Changes to a nanobody against a DUF3887 protein

The target is a DUF3887 domain-containing protein from Massilia: MMRSTMRLCCPILLAILTLSGCWLNSVEDQARKLGQRKFTPAAWGSASQVERAEMTASFLDQYDTKNFTRKDIEALLGTQTGYYDYDSNIVYVVGPDTVKNMYGKGYLLIFEANKNNGKIDKVFFDPEVQ

The starting nanobody, numbered sequentially along the chain, is: QVQLQESGGGLVQPGGSLRLSCAASGSDFVFPDMGWYRQDPGKGRELVALISIGGDTKYAGSVKGRFTISRDNAKNTVYLEMSSLKPEDTAVYYCNAKLYLKGQSGTEFWGQGTQVTVSS

Computed backbone of the complex, before any changes:
């Protein structure tokens, strides 16, 4: 009886399965896929591009960067190494050269600034970490 | 486990100078905001100066131009250079550090205070 109802609901189940593929993939969840190496500003400053990816989850766990300024981000992460859309954004290239982005190799870790006040209102990867 | 330890307080004549220091220990964490507050007996704590991790500062009007806040992120230490001290600057000075953990309101840490006395 229950299996027969599953057959009759196949279009709904397929739609649910496709929606399940759209689960929220938070920047924190994405960063955890790249590693869980402990972030410190010193370790990040001396780290390779790949090592920086491994520290990103720890950084995001330690700091809520909402409403940080560029100066605040740069005090922790140093000079930006990437670019995304607008000069107001603060961007770091992290991860392996096997990943491609619009501008080169690696993941872009993007601190998107509000253009009106220059404060961070979103953090994300491009491309998204799968 | 985080501890804030102030130093540099003392007795000084009007017009004199002092340098307060506050070192954070018990964590490798670099605090987003640090600052100094002061308190007269029987009154609430008042803001003296704030400094962000990026170096942006804010001062109470009564100390602007006479006090300078700075920080050394590598040492997890904040400083208050006090000059042109006046008797009204007499107070217990408290170090403050704030953090903004993901999904929570800011958590504050306070030092135990250091006495600054300005008198003839």
């Amino acid at each position: 009886m229950m299996r027969s109802t599953m057959r009759l609901c196949c279009p709904i189940l397929l739609a649910i399965l496709t929606l399940s593929g759209c689960w929220l993939n938070s920047v924190e969840d994405q960063a955890r896929k790249l590693g869980q190496r402990k972030f410190t500003p010193a370790a990040w400053g001396s780290a390779s591009q790949v090592e920086r990816a491994e520290m990103t989850a720890s950084f995001l766990d330690q700091y809520d960067t909402k409403n940080f300024t560029r100066k605040d981000i740069e005090a922790l992460l140093g000079t930006q190494t990437g670019y995304y859309d607008y000069d107001s954004n603060i961007v770091y290239v992290v991860g392996p050269d096997t990943v491609k982005n619009m501008y080169g190799k690696g993941y872009l870790l993007i601190f998107e600034a509000n253009k009106n006040n220059g404060k961070i209102d979103k953090v994300f990867f491009d491309p998204e970490v799968q | 486990q985080v501890q804030l330890q102030e130093s540099g307080g003392g007795l000084v004549q009007p017009g004199g100078s002092l340098r307060l220091s506050c070192a954070a220990s018990g964590s490798d964490f670099v605090f987003p905001d640090m600052g100094w507050y002061r308190q007269d007996p029987g009154k609430g704590r008042e803001l003296v100066a704030l400094i962000s991790i990026g170096g942006d500062t804010k001062y109470a009007g009564s100390v602007k131009g006479r006090f300078t806040i700075s920080r050394d992120n590598a040492k997890n230490t904040v400083y208050l250079e006090m000059s042109s001290l006046k008797p009204e600057d007499t107070a217990v000075y408290y170090c403050n550090a704030k953090l903004y953990l993901k999904g929570q309101s800011g958590t504050e840490f306070w030092g135990q205070g250091t006495q600054v006395t300005v008198s003839s």

All structures here are computed, and each effect on binding is a prediction drawn from them rather than a measurement.

The first trial makes two changes, D28E and G54Y, to the starting design, which serves as the baseline. The binder's Asp28, in CDR1, forms a salt bridge with target Lys38, and the backbone of its Gly54, in CDR2, hydrogen bonds to target Asp72. With both changes in place, predicted binding falls sharply. No reliable pose emerges, so the blame cannot be divided, though a ring may be hard to fit where a backbone meets the target.

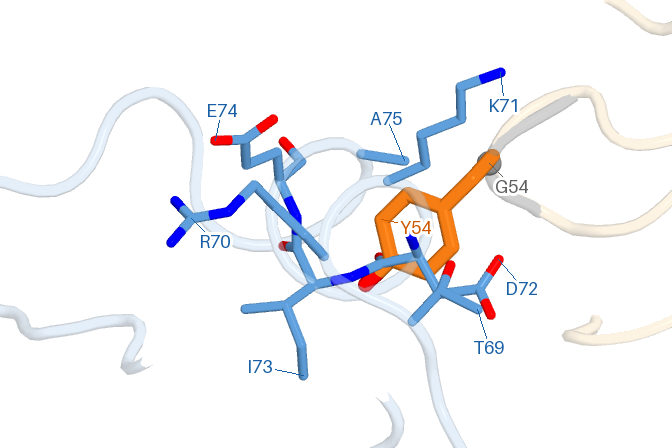
G54Y is laid onto the earlier pose near target Lys71 and Asp72, with the old residue gray, the new one orange and the target blue. Here and below, any dashes link polar atoms that lie close in one sampled model; a bond that most other predictions lack is treated as absent in the text.

The next trial tests G54V alone, at the same backbone contact with target Asp72. Predicted binding trails the baseline by a wide margin, and the binder's placement becomes uncertain. Even a modest side chain is costly, suggesting that this turn needs glycine's small size or its backbone freedom.

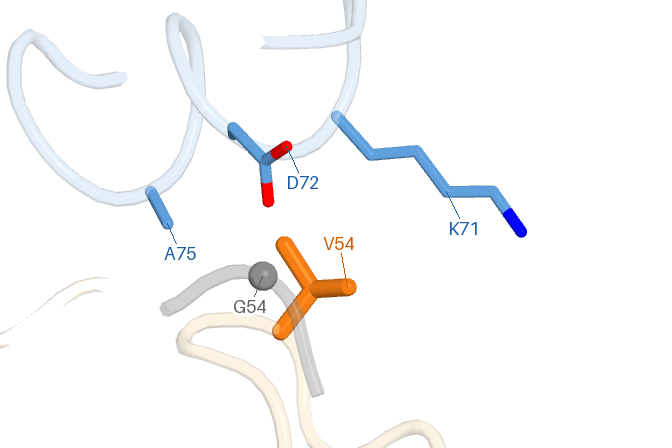
G54V is shown with target Lys71, Asp72 and Ala75.

I53R and L101M come next. The binder's Ile53 rests against Asp72 and Leu76 on a target helix, while its Leu101, in CDR3, only grazes target Gln62. With these in the sequence, expected affinity is much lower, and no dependable pose results. Arginine may be a poor partner for a leucine surface, but the two changes cannot be separated.

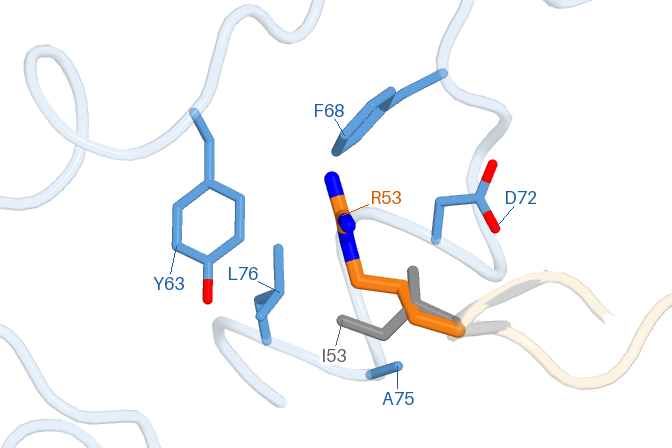
I53R is overlaid on the earlier pose near target Asp72, Ala75 and Leu76.

Another trial pairs I53Y with G103Y, replacing that same isoleucine and a CDR3 glycine that has no consistent target contact. The binder's modelled affinity drops steeply, and its position is unresolved. One ring might crowd the target helix, or the other might reshape CDR3.

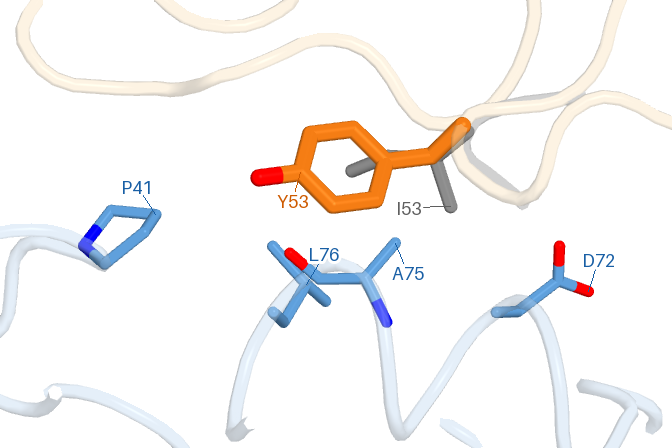
I53Y is overlaid on the earlier pose near target Asp72, Ala75 and Leu76.

D28I and D56N replace two binder aspartates, which form salt bridges with target Lys38 and Lys71 respectively. The predicted effect is plainly weaker binding than the baseline. There is no trustworthy pose, but neither new residue is charged, so lost attraction to the lysines is a reasonable guess.

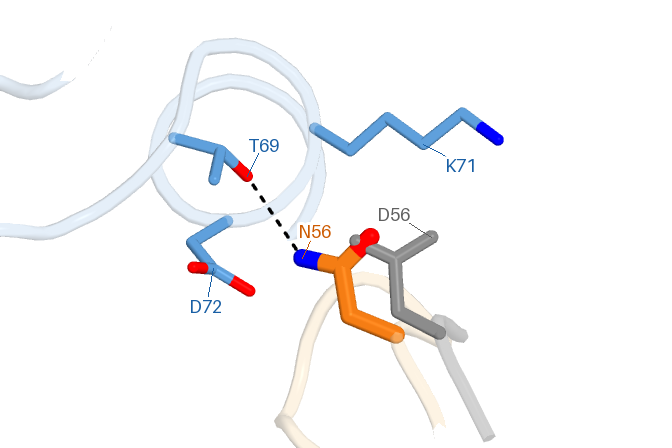
D56N is shown with target Thr69, Lys71 and Asp72.

G54R is then combined with Y100H. The binder's Gly54 bonds to target Asp72, and its Tyr100, in CDR3, brushes target Tyr63 and Asp64. For this pair, computed binding is far lower, with no clear pose. Arginine could in principle pair with Asp72, but the result fits the earlier cost of replacing this glycine.

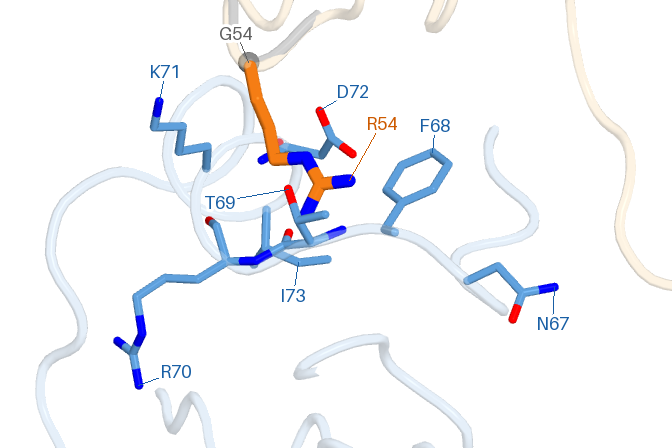
G54R is overlaid on the earlier pose near target Thr69, Lys71 and Asp72.

D28Q with I53Y alters the binder's salt bridge to target Lys38 and its packing against target Asp72 and Leu76. With these in place, predicted binding falls, and the pose is again uncertain. The drop is smaller than when I53Y accompanied G103Y, so the accompanying change seems to matter too.

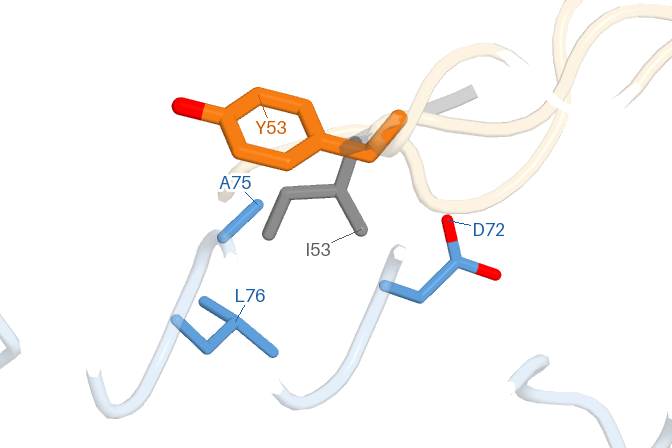
I53Y is shown with target Asp72, Ala75 and Leu76.

Y100N and K102Y both lie in CDR3. The binder's Tyr100 lightly touches target Tyr63 and Asp64, and its Lys102 forms a salt bridge with target Glu28. Predicted binding far surpasses the baseline, and this variant becomes the new baseline. Asn100 and Tyr102 each merely graze target Asp64, and the salt bridge is gone. These contacts do not explain the gain, and neither change can be credited alone.

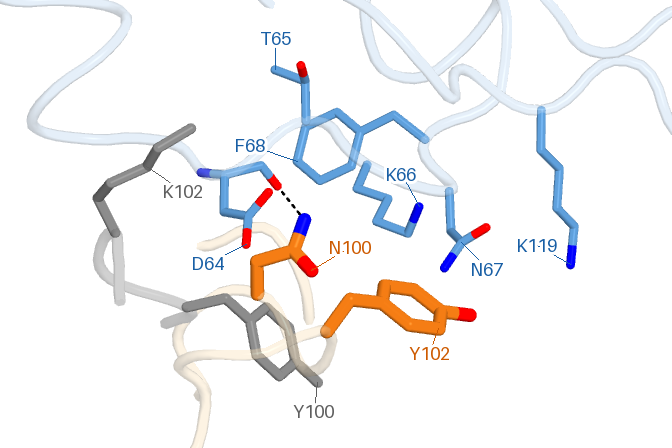
K102Y and Y100N are shown near target Asp64, Lys66 and Phe68, with the old binder laid onto the new pose.

G54D and D56W return to CDR2. Binder Gly54 bonds to target Asp72, while binder Asp56 pairs with target Lys71 but also lies near the like charge of Asp72. With both in the sequence, expected affinity is much lower, and no pose is well supported. The variant gives up the glycine and the charge at 56 and may put a new acid beside Asp72, any of which could hurt.

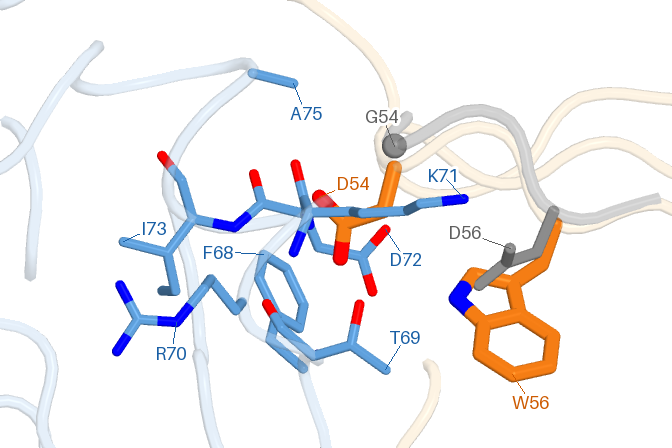
G54D and D56W are overlaid on the earlier pose near target Lys71 and Asp72.

V30A shortens a CDR1 residue that packs against target Pro41 and hydrogen bonds through its backbone to target Tyr63. Modelled affinity declines. Ala30 keeps the hydrogen bond but no longer reaches Pro41, and the binder's neighboring Phe29 loses contact with Tyr63. Valine's branched side chain probably both fills a nonpolar patch and steadies the loop.

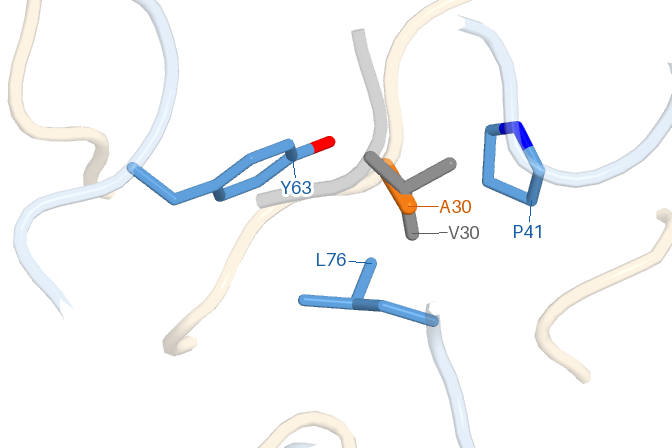
V30A is shown with target Pro41, Tyr63 and Leu76.

D28W is tried with N100I. In this baseline, binder Asp28 pairs with target Lys38 and rests on Thr40, while binder Asn100 skims target Asp64. The predicted effect is a large loss of binding, with no settled pose. Both changes trade a small polar group for a hydrophobic one beside a target charge, which is likely unfavorable.

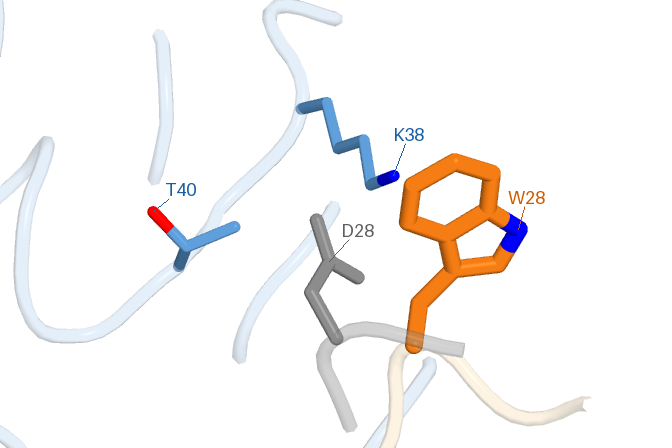
D28W is shown with target Lys38 and Thr40.

L101R changes a CDR3 leucine that now has no lasting contact with the target. For L101R, computed binding is higher, and the change joins the baseline. Arg101 lies against target Phe68 and forms a salt bridge with target Asp72. Binder Asp56 no longer sits close to that acid, though binder Asp28 leaves target Thr40. A long, positive side chain seems to suit an aromatic ring with an acid nearby.

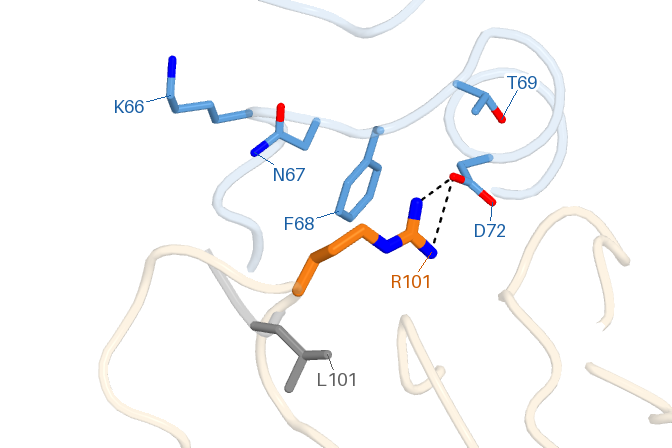
L101R is shown with target Phe68, Thr69 and Asp72.

D28L tests the binder's salt bridge to target Lys38 on its own. With D28L in place, predicted binding falls. Leu28 packs against target Thr40, which apparently does not repay the lost charge pair. Every replacement tried here, even glutamate, belongs to a variant predicted to be weaker, although only leucine is tested alone.

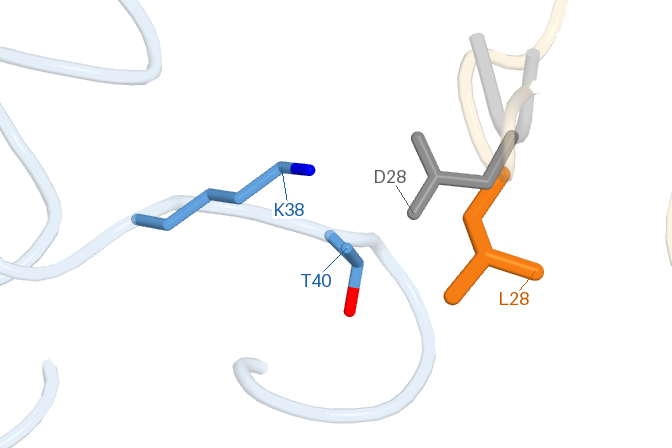
D28L is shown with target Lys38 and Thr40.

V30G removes the binder side chain that rests on target Pro41. Predicted binding trails the baseline. The backbone bond to target Tyr63 survives, but the Pro41 contact goes, and binder Phe29 leaves target Gln62 and Tyr63. Binder Ile53 gains target Ala75, while binder Asp56 again nears target Asp72. As with alanine, valine's bulk appears to be needed to seat CDR1.

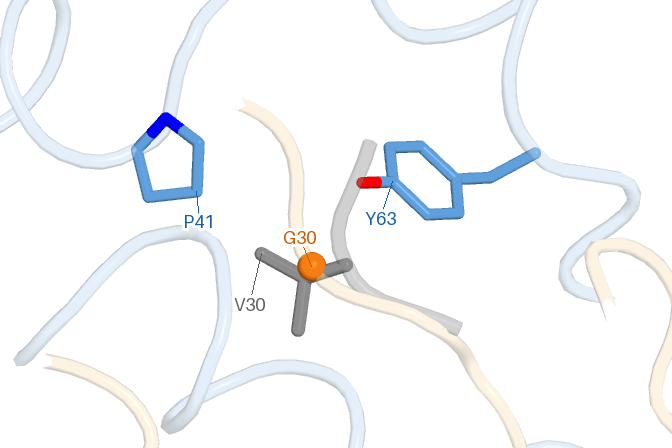
V30G is shown with target Pro41 and Tyr63.

F29Y comes with S105D. The binder's Phe29 packs against target Gln62 and Tyr63, while its Ser105, in CDR3, makes no regular contact. With both in the sequence, expected affinity is higher, and both enter the baseline. Tyr29 keeps the packing and adds a hydrogen bond to the Gln62 backbone, while Asp105 still makes no regular contact. The pose shifts, so that binder Ile53 reaches target Ala75 and binder Asn100 hydrogen bonds to the backbone of target Asp64, while Arg101 loses target Phe68 and Asp72. The added hydroxyl is a plausible cause, but an indirect effect of Asp105 cannot be excluded.

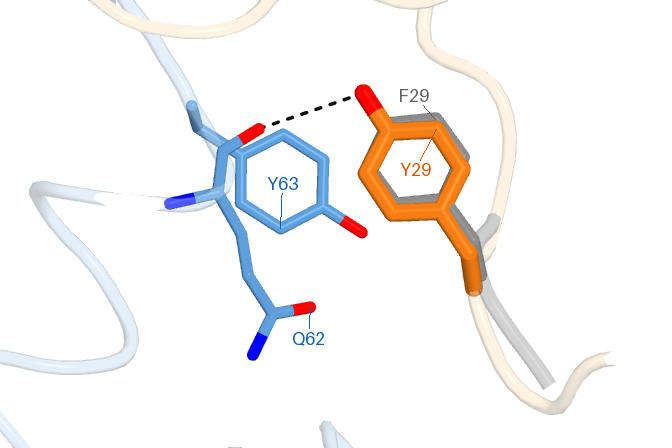
F29Y is shown with target Gln62 and Tyr63.

P32Y and G54F replace a CDR1 proline nestled against target Tyr63 and Phe68, and the glycine bonded to target Asp72. Modelled affinity drops heavily, and the binder cannot be placed reliably. Losing the glycine could account for this, so little is learned about the proline.

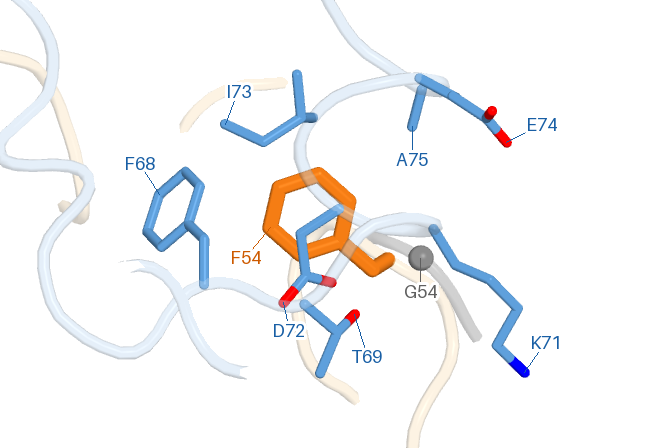
G54F is overlaid on the earlier pose near target Lys71, Asp72 and Ala75.

S52K and G54N alter two CDR2 residues that both hydrogen bond to target Asp72. The predicted effect is much weaker binding than the baseline. Yet Lys52 forms a salt bridge with Asp72, and Asn54 hydrogen bonds to it and packs against it and target Lys71. Binder Asp28 also regains target Thr40, while binder Ile53 loses Asp72. The attractive new contacts do not explain the loss, which may reflect strain in a turn deprived of its glycine.

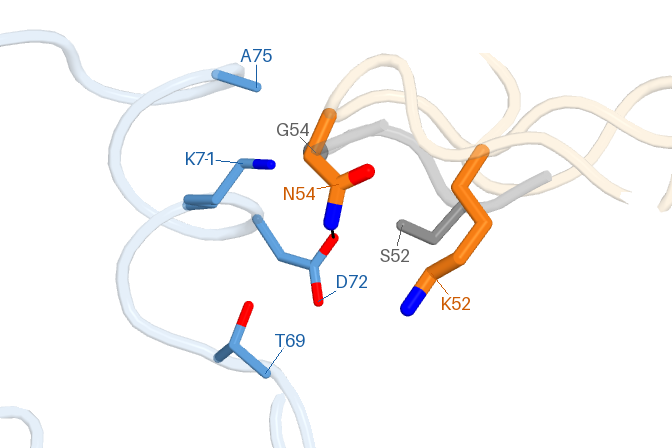
G54N and S52K are shown with target Lys71, Asp72 and Ala75.

Y102L replaces a binder tyrosine that makes only glancing contacts, including with the target's N-terminus, Glu28, Leu60 and Asp64. For Y102L, computed binding is about steady, and the baseline keeps its tyrosine. Leu102 just brushes Asp64, and binder Asn100 loses its backbone-to-backbone bond with that residue. The ring appears dispensable.

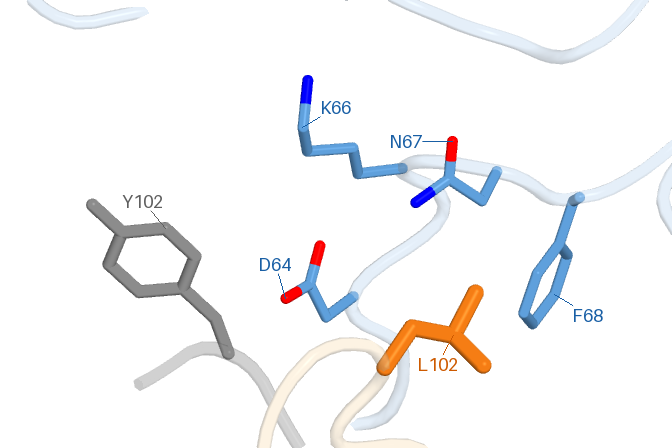
Y102L is shown near target Asp64, Lys66 and Phe68, with the old binder laid onto the new pose.

The best design overall carries F29Y, Y100N, L101R, K102Y and S105D. It is predicted to bind far better than the start, with moderate confidence in the modelled interface. Its sequence is: QVQLQESGGGLVQPGGSLRLSCAASGSDYVFPDMGWYRQDPGKGRELVALISIGGDTKYAGSVKGRFTISRDNAKNTVYLEMSSLKPEDTAVYYCNAKLNRYGQDGTEFWGQGTQVTVSS

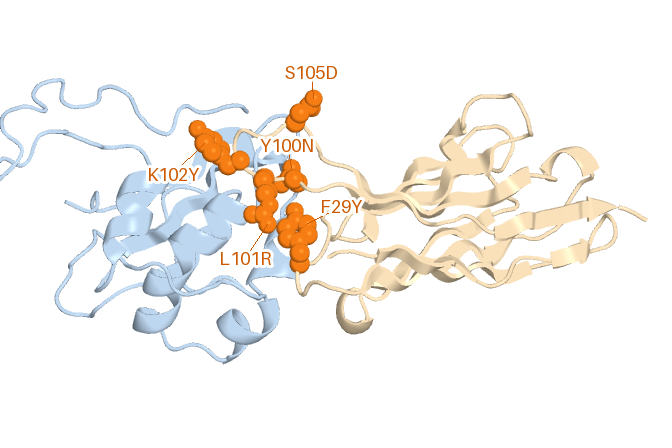
The final complex has the target in pale blue, the binder in pale orange and the side chains that differ from the start as orange spheres.

Against this target, the predictions favor a CDR1 with aspartate at 28 facing target Lys38, an aromatic residue at 29, apparently best as tyrosine, on target Gln62 and Tyr63, and valine at 30 on target Pro41. The binder's Pro32 adds packing on target Tyr63 and Phe68, though it is never changed alone.

In CDR2, they favor keeping Ser52 and Gly54 bonded to target Asp72, Ile53 against target Ala75 and Leu76, and Asp56 opposite target Lys71, with the firmest evidence for the glycine. In CDR3, they favor a small polar asparagine at 100 beside target Asp64 and arginine at 101, which ends up on target Gln62 rather than in its earlier salt bridge. Position 102 accepts tyrosine or leucine. The changes the predictions most clearly disfavor are adding a side chain at 54, shrinking Val30 and giving up the charge at 28.